User: An aspartate on one of the target's helices meets a tyrosine, a phenylalanine and an arginine from my nanobody. The target is a STAS/SEC14 domain-containing protein from Comamonadaceae.

Target: MSFDIAVHDEAQLTRVAVTGRVTLGQLASLMQVLQVDSRAWPHEFVLLDFSGIEDRFPATEKELLGHVARCRLLGRRVTVRWPADAPHA

Starting nanobody: EVQLVESGGGLVQAGGSLGLSCSASGLTSSILFTGWYRQAPGKQREFVARITSSGSINYADTVKGRFTISRDNAKNTVYLQMNSLKPEDTAVYYCSSFDRYGELYWGQGTLVTVSS

A model of the two together, with the target as the first chain:
Amino acid sequence: MSFDIAVHDEAQLTRVAVTGRVTLGQLASLMQVLQVDSRAWPHEFVLLDFSGIEDRFPATEKELLGHVARCRLLGRRVTVRWPADAPHA
Amino acid sequence: EVQLVESGGGLVQAGGSLGLSCSASGLTSSILFTGWYRQAPGKQREFVARITSSGSINYADTVKGRFTISRDNAKNTVYLQMNSLKPEDTAVYYCSSFDRYGELYWGQGTLVTVSS
Repeated sequence: MSFDIAVHDEAQLTRVAVTGRVTLGQLASLMQVLQVDSRAWPHEFVLLDFSGIEDRFPATEKELLGHVARCRLLGRRVTVRWPADAPHA
Repeated sequence: EVQLVESGGGLVQAGGSLGLSCSASGLTSSILFTGWYRQAPGKQREFVARITSSGSINYADTVKGRFTISRDNAKNTVYLQMNSLKPEDTAVYYCSSFDRYGELYWGQGTLVTVSS
């Protein structure tokens, strides 16, 4: 198994945690799944918590994924948390 | 590739129960998670429940406490047990799987009708 997903309904936001090994393309495809799932979410705020993924992406790819996420989750206030970069990022 | 087939739909009275099955075939070892969705006539498809390969489970608020998702790995089958059914649960129910390559698969759907 390359990665896992968990959806947590927290007090003021929905947190979507992704852990493990994942490609940018898989994250983009996951936004398509979340678009449907999010219709039932009760909160305006969404945290896409990618802090537990093993992969690191260039800033341009992270920006692209953020754009995809905001387009897929239109009407939500989306924050994306990436893993801490090594000191060289 | 993965193929998904739903079964178990039918007509049931309000307050009743119904069990749905989603059988997967093909490259089933690549599946990361499977979910149930439903679509009532004239409405958007909505999330019902999801189970991941690690066993993590999520439900839509509208079904929590009434529906139970489970998996039998030996049979490559995911189940949705629906209890305390209401007329608003009437919909075509779809299973969907997401694989390690980012591919999303859908079944053809099974109709559940809950009469009052």

How do they fit together?

Expert: All structures and binding changes here are computed predictions, not measurements. That aspartate, target D37, hydrogen-bonds to binder Y37, lies against F47 and forms a salt bridge with R50. Binder F33, F98 and L104 together cover target F3, I5, L30 and V33, while CDR2 meets the target strand around D4. Numbering is sequential along each chain, with no antibody scheme.

User: Does T to R at position 52 bring about stronger binding than the start?

Expert: No, predicted binding weakens sharply. Binder T52, in CDR2, hydrogen-bonds to target D4, whereas the variant has no reliable pose. Arginine complements aspartate's charge but may be too long here.

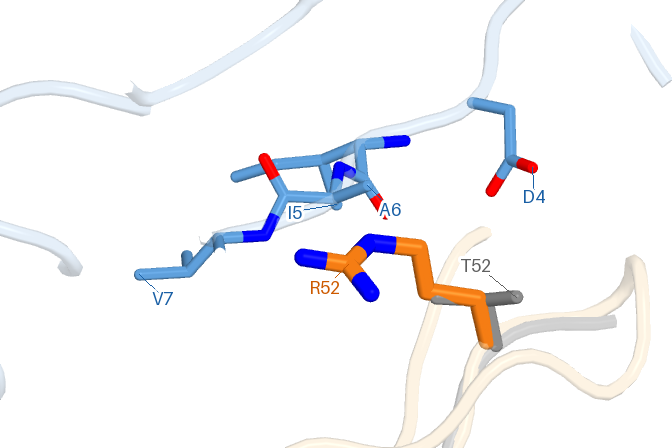
T to R at position 52, laid onto the earlier pose, with the old side chain gray, the new one orange and target D4, I5, A6 and V7 blue. Only one of the repeated predictions is pictured each time, with dashes for its possible hydrogen bonds; the description keeps to bonds found in a majority of the models.

User: Does S to R at position 53, with R to G at position 100, gain or lose affinity?

Expert: It loses predicted affinity. Binder S53 has no stable contact, and R100 makes a backbone hydrogen bond to target Q26. The variant cannot be placed confidently, and neither edit can be singled out.

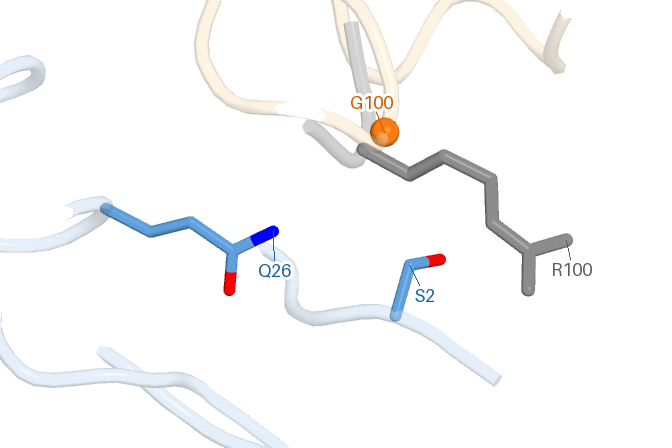
R to G at position 100, with target S2 and Q26.

User: Should I prioritize T to S at position 52?

Expert: No, expected binding falls steeply. Serine keeps a hydroxyl that could reach target D4, yet the pose becomes uncertain. Threonine's methyl group may help orient that hydroxyl.

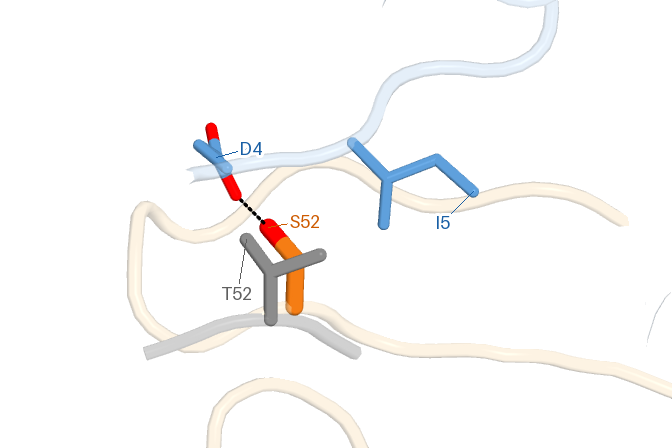
T to S at position 52, with target D4 and I5.

User: Is L to I at position 32 an upgrade?

Expert: Yes, a predicted upgrade, and it becomes the running best. In CDR1, L32 rests against target F3, while I32 touches both F3 and S2. Branching nearer the backbone may fit this edge better.

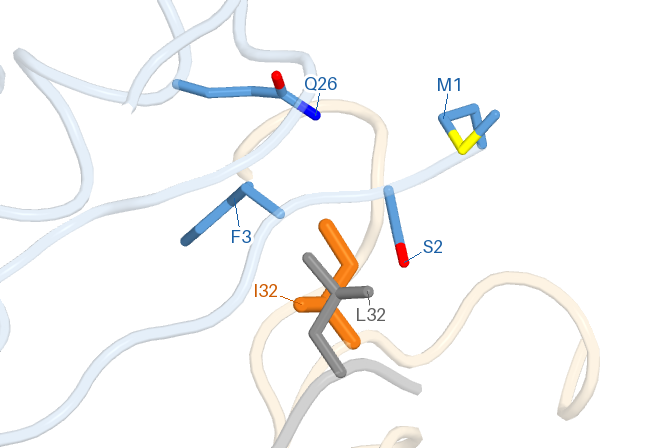
L to I at position 32, with target M1, S2, F3 and Q26.

User: Does T to D at position 52, with L to R at position 104, strengthen binding over the running best?

Expert: No, modelled binding is far weaker, with no dependable pose. Aspartate would face the like charge of target D4, and arginine replaces a CDR3 leucine lying against target V33. Either could be responsible.

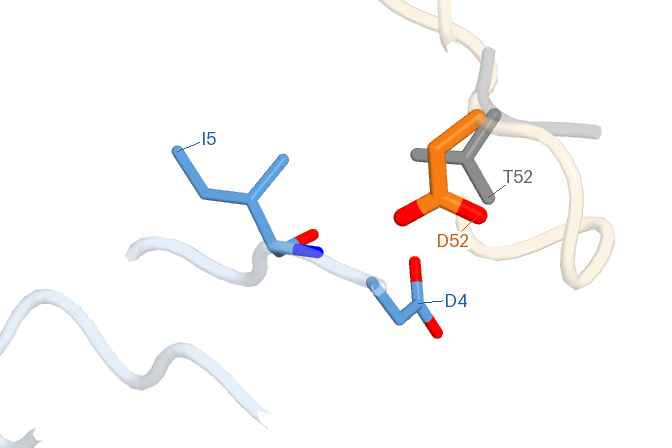
T to D at position 52, laid onto the earlier pose, with target D4 and I5.

User: Explain whether Y to G at position 101 gains or loses affinity.

Expert: It loses computed affinity. Both versions of this CDR3 residue only graze target Q26, but binder F98 loses its contact with target V33. Glycine may loosen the loop in this setting.

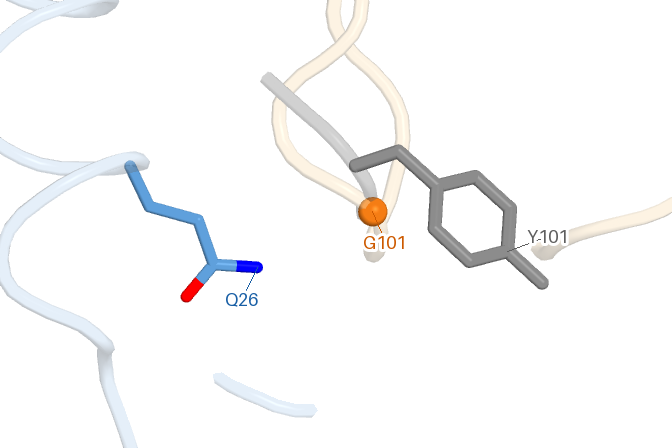
Y to G at position 101, with target Q26.

User: Should I prioritize T to F at position 52 plus S to Y at position 54?

Expert: No, predicted binding falls. Both hydrogen bonds to target D4 give way to packing, F52 against target I5 and Y54 against D4. Binder N58 also loses its hold on target V7, and binder I32 leaves target S2, so the rings may shift the interface.

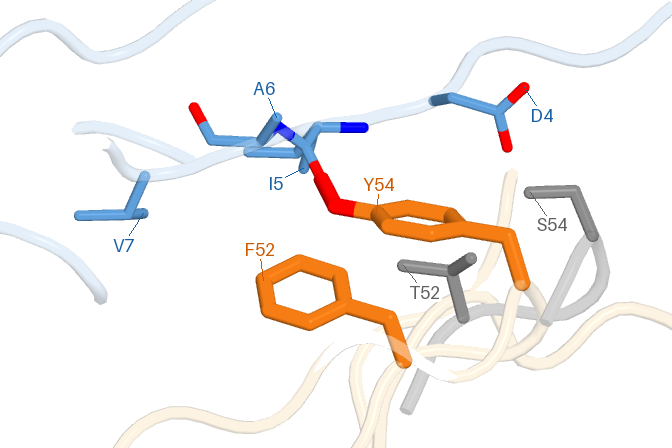
S to Y at position 54 and T to F at position 52, with target D4, I5, A6 and V7.

User: Is S to L at position 54, with Y to G at position 101, an upgrade?

Expert: Yes, a large predicted upgrade, and both edits enter the running best. Binder L54 lies against target D4 in place of serine's hydrogen bond, while G101 makes no lasting contact. Since the glycine alone does worse, leucine appears to supply the gain, perhaps by covering more of the strand.

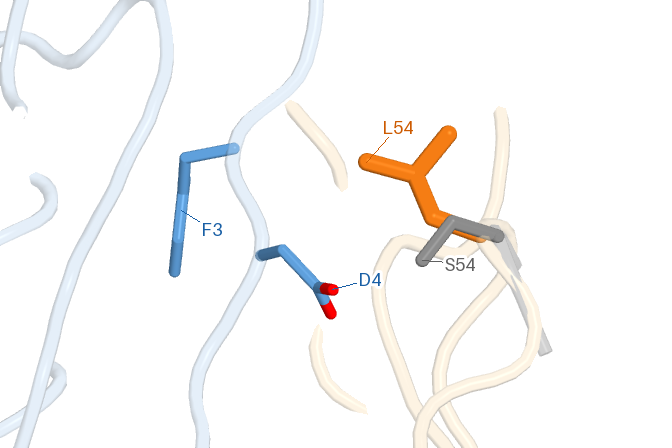
S to L at position 54, with target F3 and D4.

User: Does F to W at position 98 bring about stronger binding?

Expert: No, computed binding weakens greatly. In CDR3, F98 nestles among target F3, Q26, S29, L30 and V33. With tryptophan no convincing pose emerges, suggesting too little room for its larger ring system.

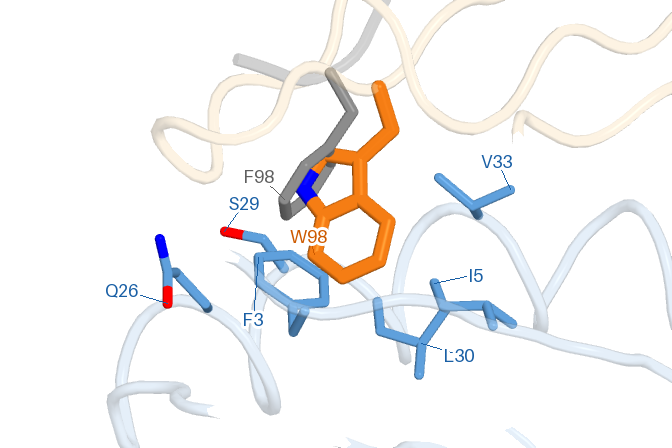
F to W at position 98, with target F3, I5, Q26, S29, L30 and V33.

User: Does R to L at position 100 gain or lose affinity?

Expert: Neither; predicted affinity is about the same, so the running best stays. Leucine loses arginine's contact with target M1 but keeps the backbone hydrogen bond to target Q26, which needs no particular side chain.

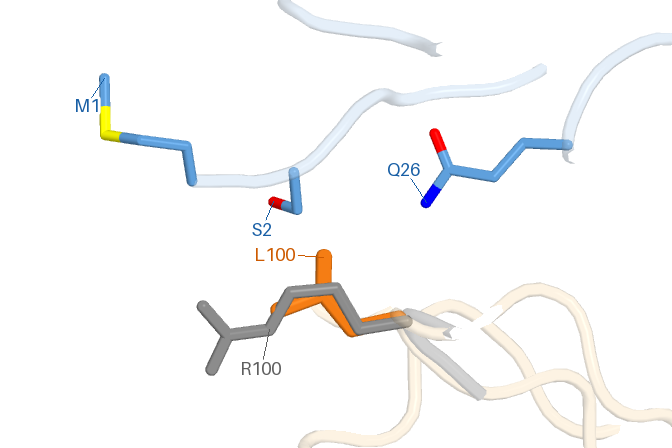
R to L at position 100, with target M1, S2 and Q26.

User: Should I prioritize L to T at position 54 with L to M at position 104?

Expert: No, expected binding falls. Binder T54 trades packing for a hydrogen bond to target D4, and M104 still touches target V33. A preference for leucine at 54 would fit, but this step doesn't separate the edits.

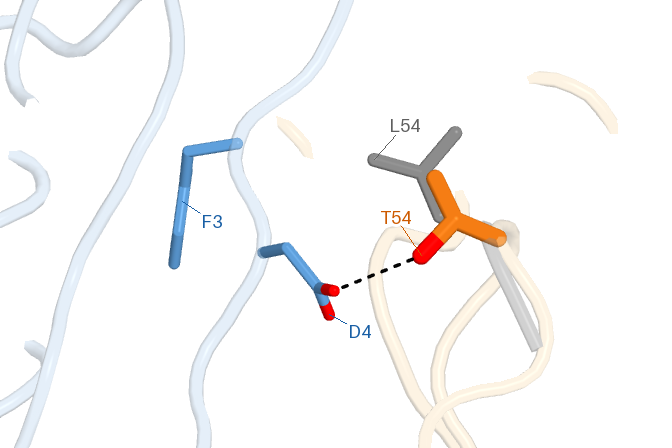
L to T at position 54, with target F3 and D4.

User: Is L to D at position 104 an upgrade?

Expert: No, a severe predicted downgrade. Binder L104 covers target V33, and the variant has no trustworthy pose. Placing a charge against that nonpolar side chain is probably costly.

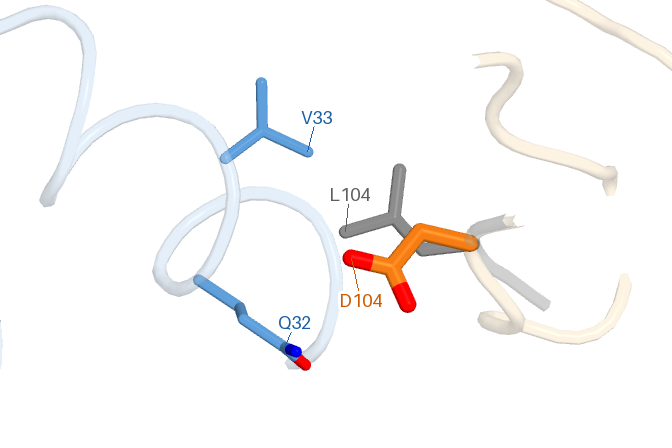
L to D at position 104, laid onto the earlier pose, with target Q32 and V33.

User: Does I to A at position 32, with L to K at position 104, strengthen binding?

Expert: No, modelled binding is much weaker, and the pose is unresolved. Alanine offers target F3 less surface, while lysine brings a charge toward target V33. Both may contribute.

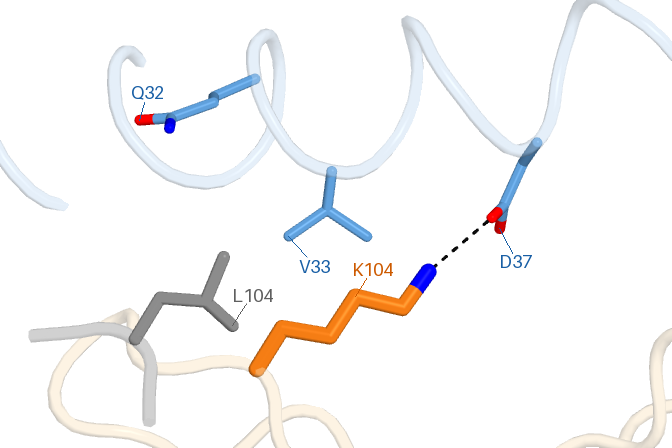
L to K at position 104, with target Q32, V33 and D37.

User: Explain whether F to Q at position 33 gains or loses affinity.

Expert: It loses a great deal of predicted affinity. In CDR1, F33 spans target F3, I5, L30 and V33, whereas glutamine only brushes the last two. Binder N58 loses its hydrogen bond to target V7, and F98 leaves target V33, though binder R45 and L54 gain packing with target V36 and S2, respectively. A polar amide seems a poor substitute for the ring on this greasy patch.

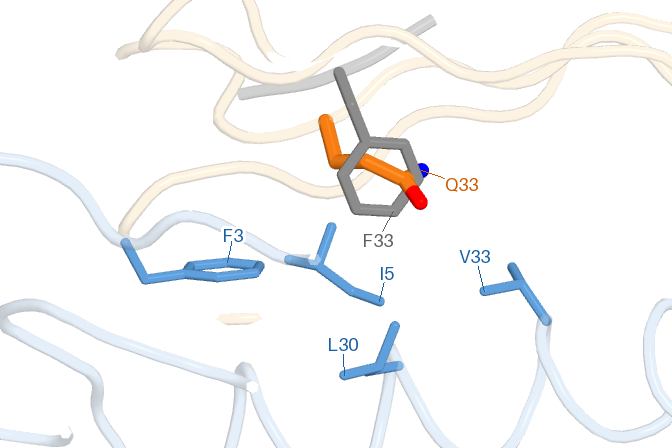
F to Q at position 33, with target F3, I5, L30 and V33.

User: Should I prioritize T to S at position 52 with L to Y at position 104?

Expert: No, computed binding drops heavily. Binder S52 keeps the hydrogen bond to target D4 but loses threonine's packing there. Y104 still meets target V33, while binder F33 loses target F3. Serine's earlier result makes it a suspect, though tyrosine's share is unknown.

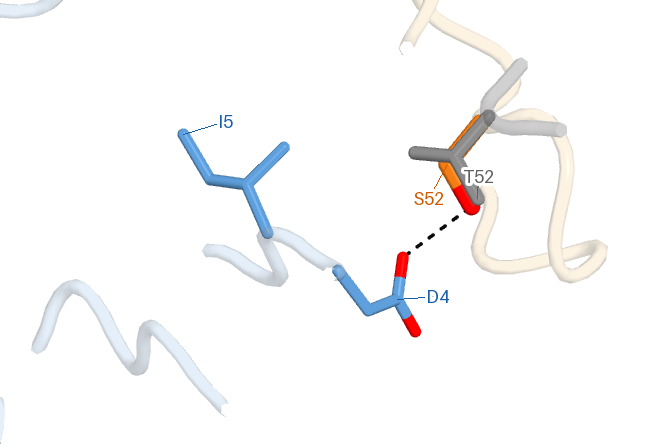
T to S at position 52, with target D4 and I5.

User: Is T to V at position 28, with R to D at position 100, an upgrade?

Expert: Yes, a predicted upgrade, and both edits join the running best. Binder position 28 has no steady contact either way. D100 keeps the backbone hydrogen bond to target Q26 and loses arginine's contact with target M1. The contacts don't explain the gain, and neither edit is isolated.

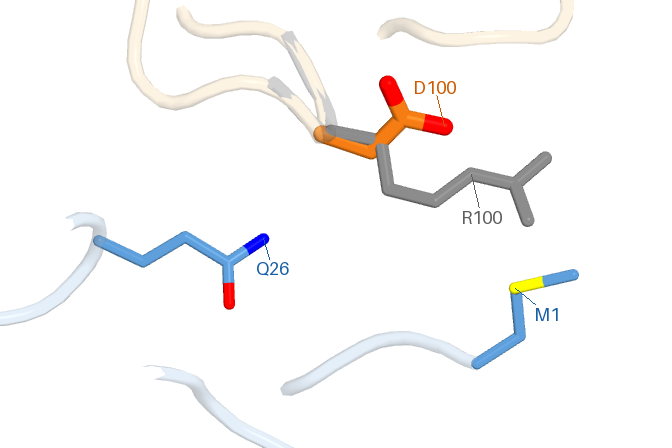
R to D at position 100, with target M1 and Q26.

User: Which design is best overall, and what does this target want?

Expert: The best design carries V28, I32, L54, D100 and G101. It is predicted to bind far better than the start, with a confidently modelled interface.

Its sequence: EVQLVESGGGLVQAGGSLGLSCSASGLVSSIIFTGWYRQAPGKQREFVARITSLGSINYADTVKGRFTISRDNAKNTVYLQMNSLKPEDTAVYYCSSFDDGGELYWGQGTLVTVSS

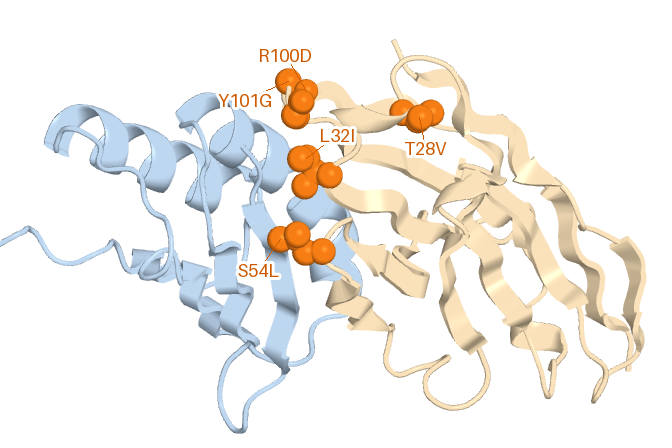
The whole final complex, target pale blue and binder pale orange, with side chains that differ from the start as orange spheres.

The predictions favor nonpolar cover for target F3, I5, L30 and V33, supplied by phenylalanines at binder positions 33 and 98, isoleucine at 32 and leucine at 104. Around target D4, they favor binder T52 for hydrogen bonding and packing, with L54 alongside; binder S56 adds another hydrogen bond. Position 100 bonds through its backbone and accepts varied side chains.

Binder Y37, F47 and R50 hold target D37, binder Q44 and R45 meet target R39, and binder N58 bonds to the backbone of target V7. No step edits these, so their importance is untested.

The predictions argue against replacing binder T52, even with serine, enlarging F98 to tryptophan, swapping F33 for polar glutamine, or putting a charge at position 104.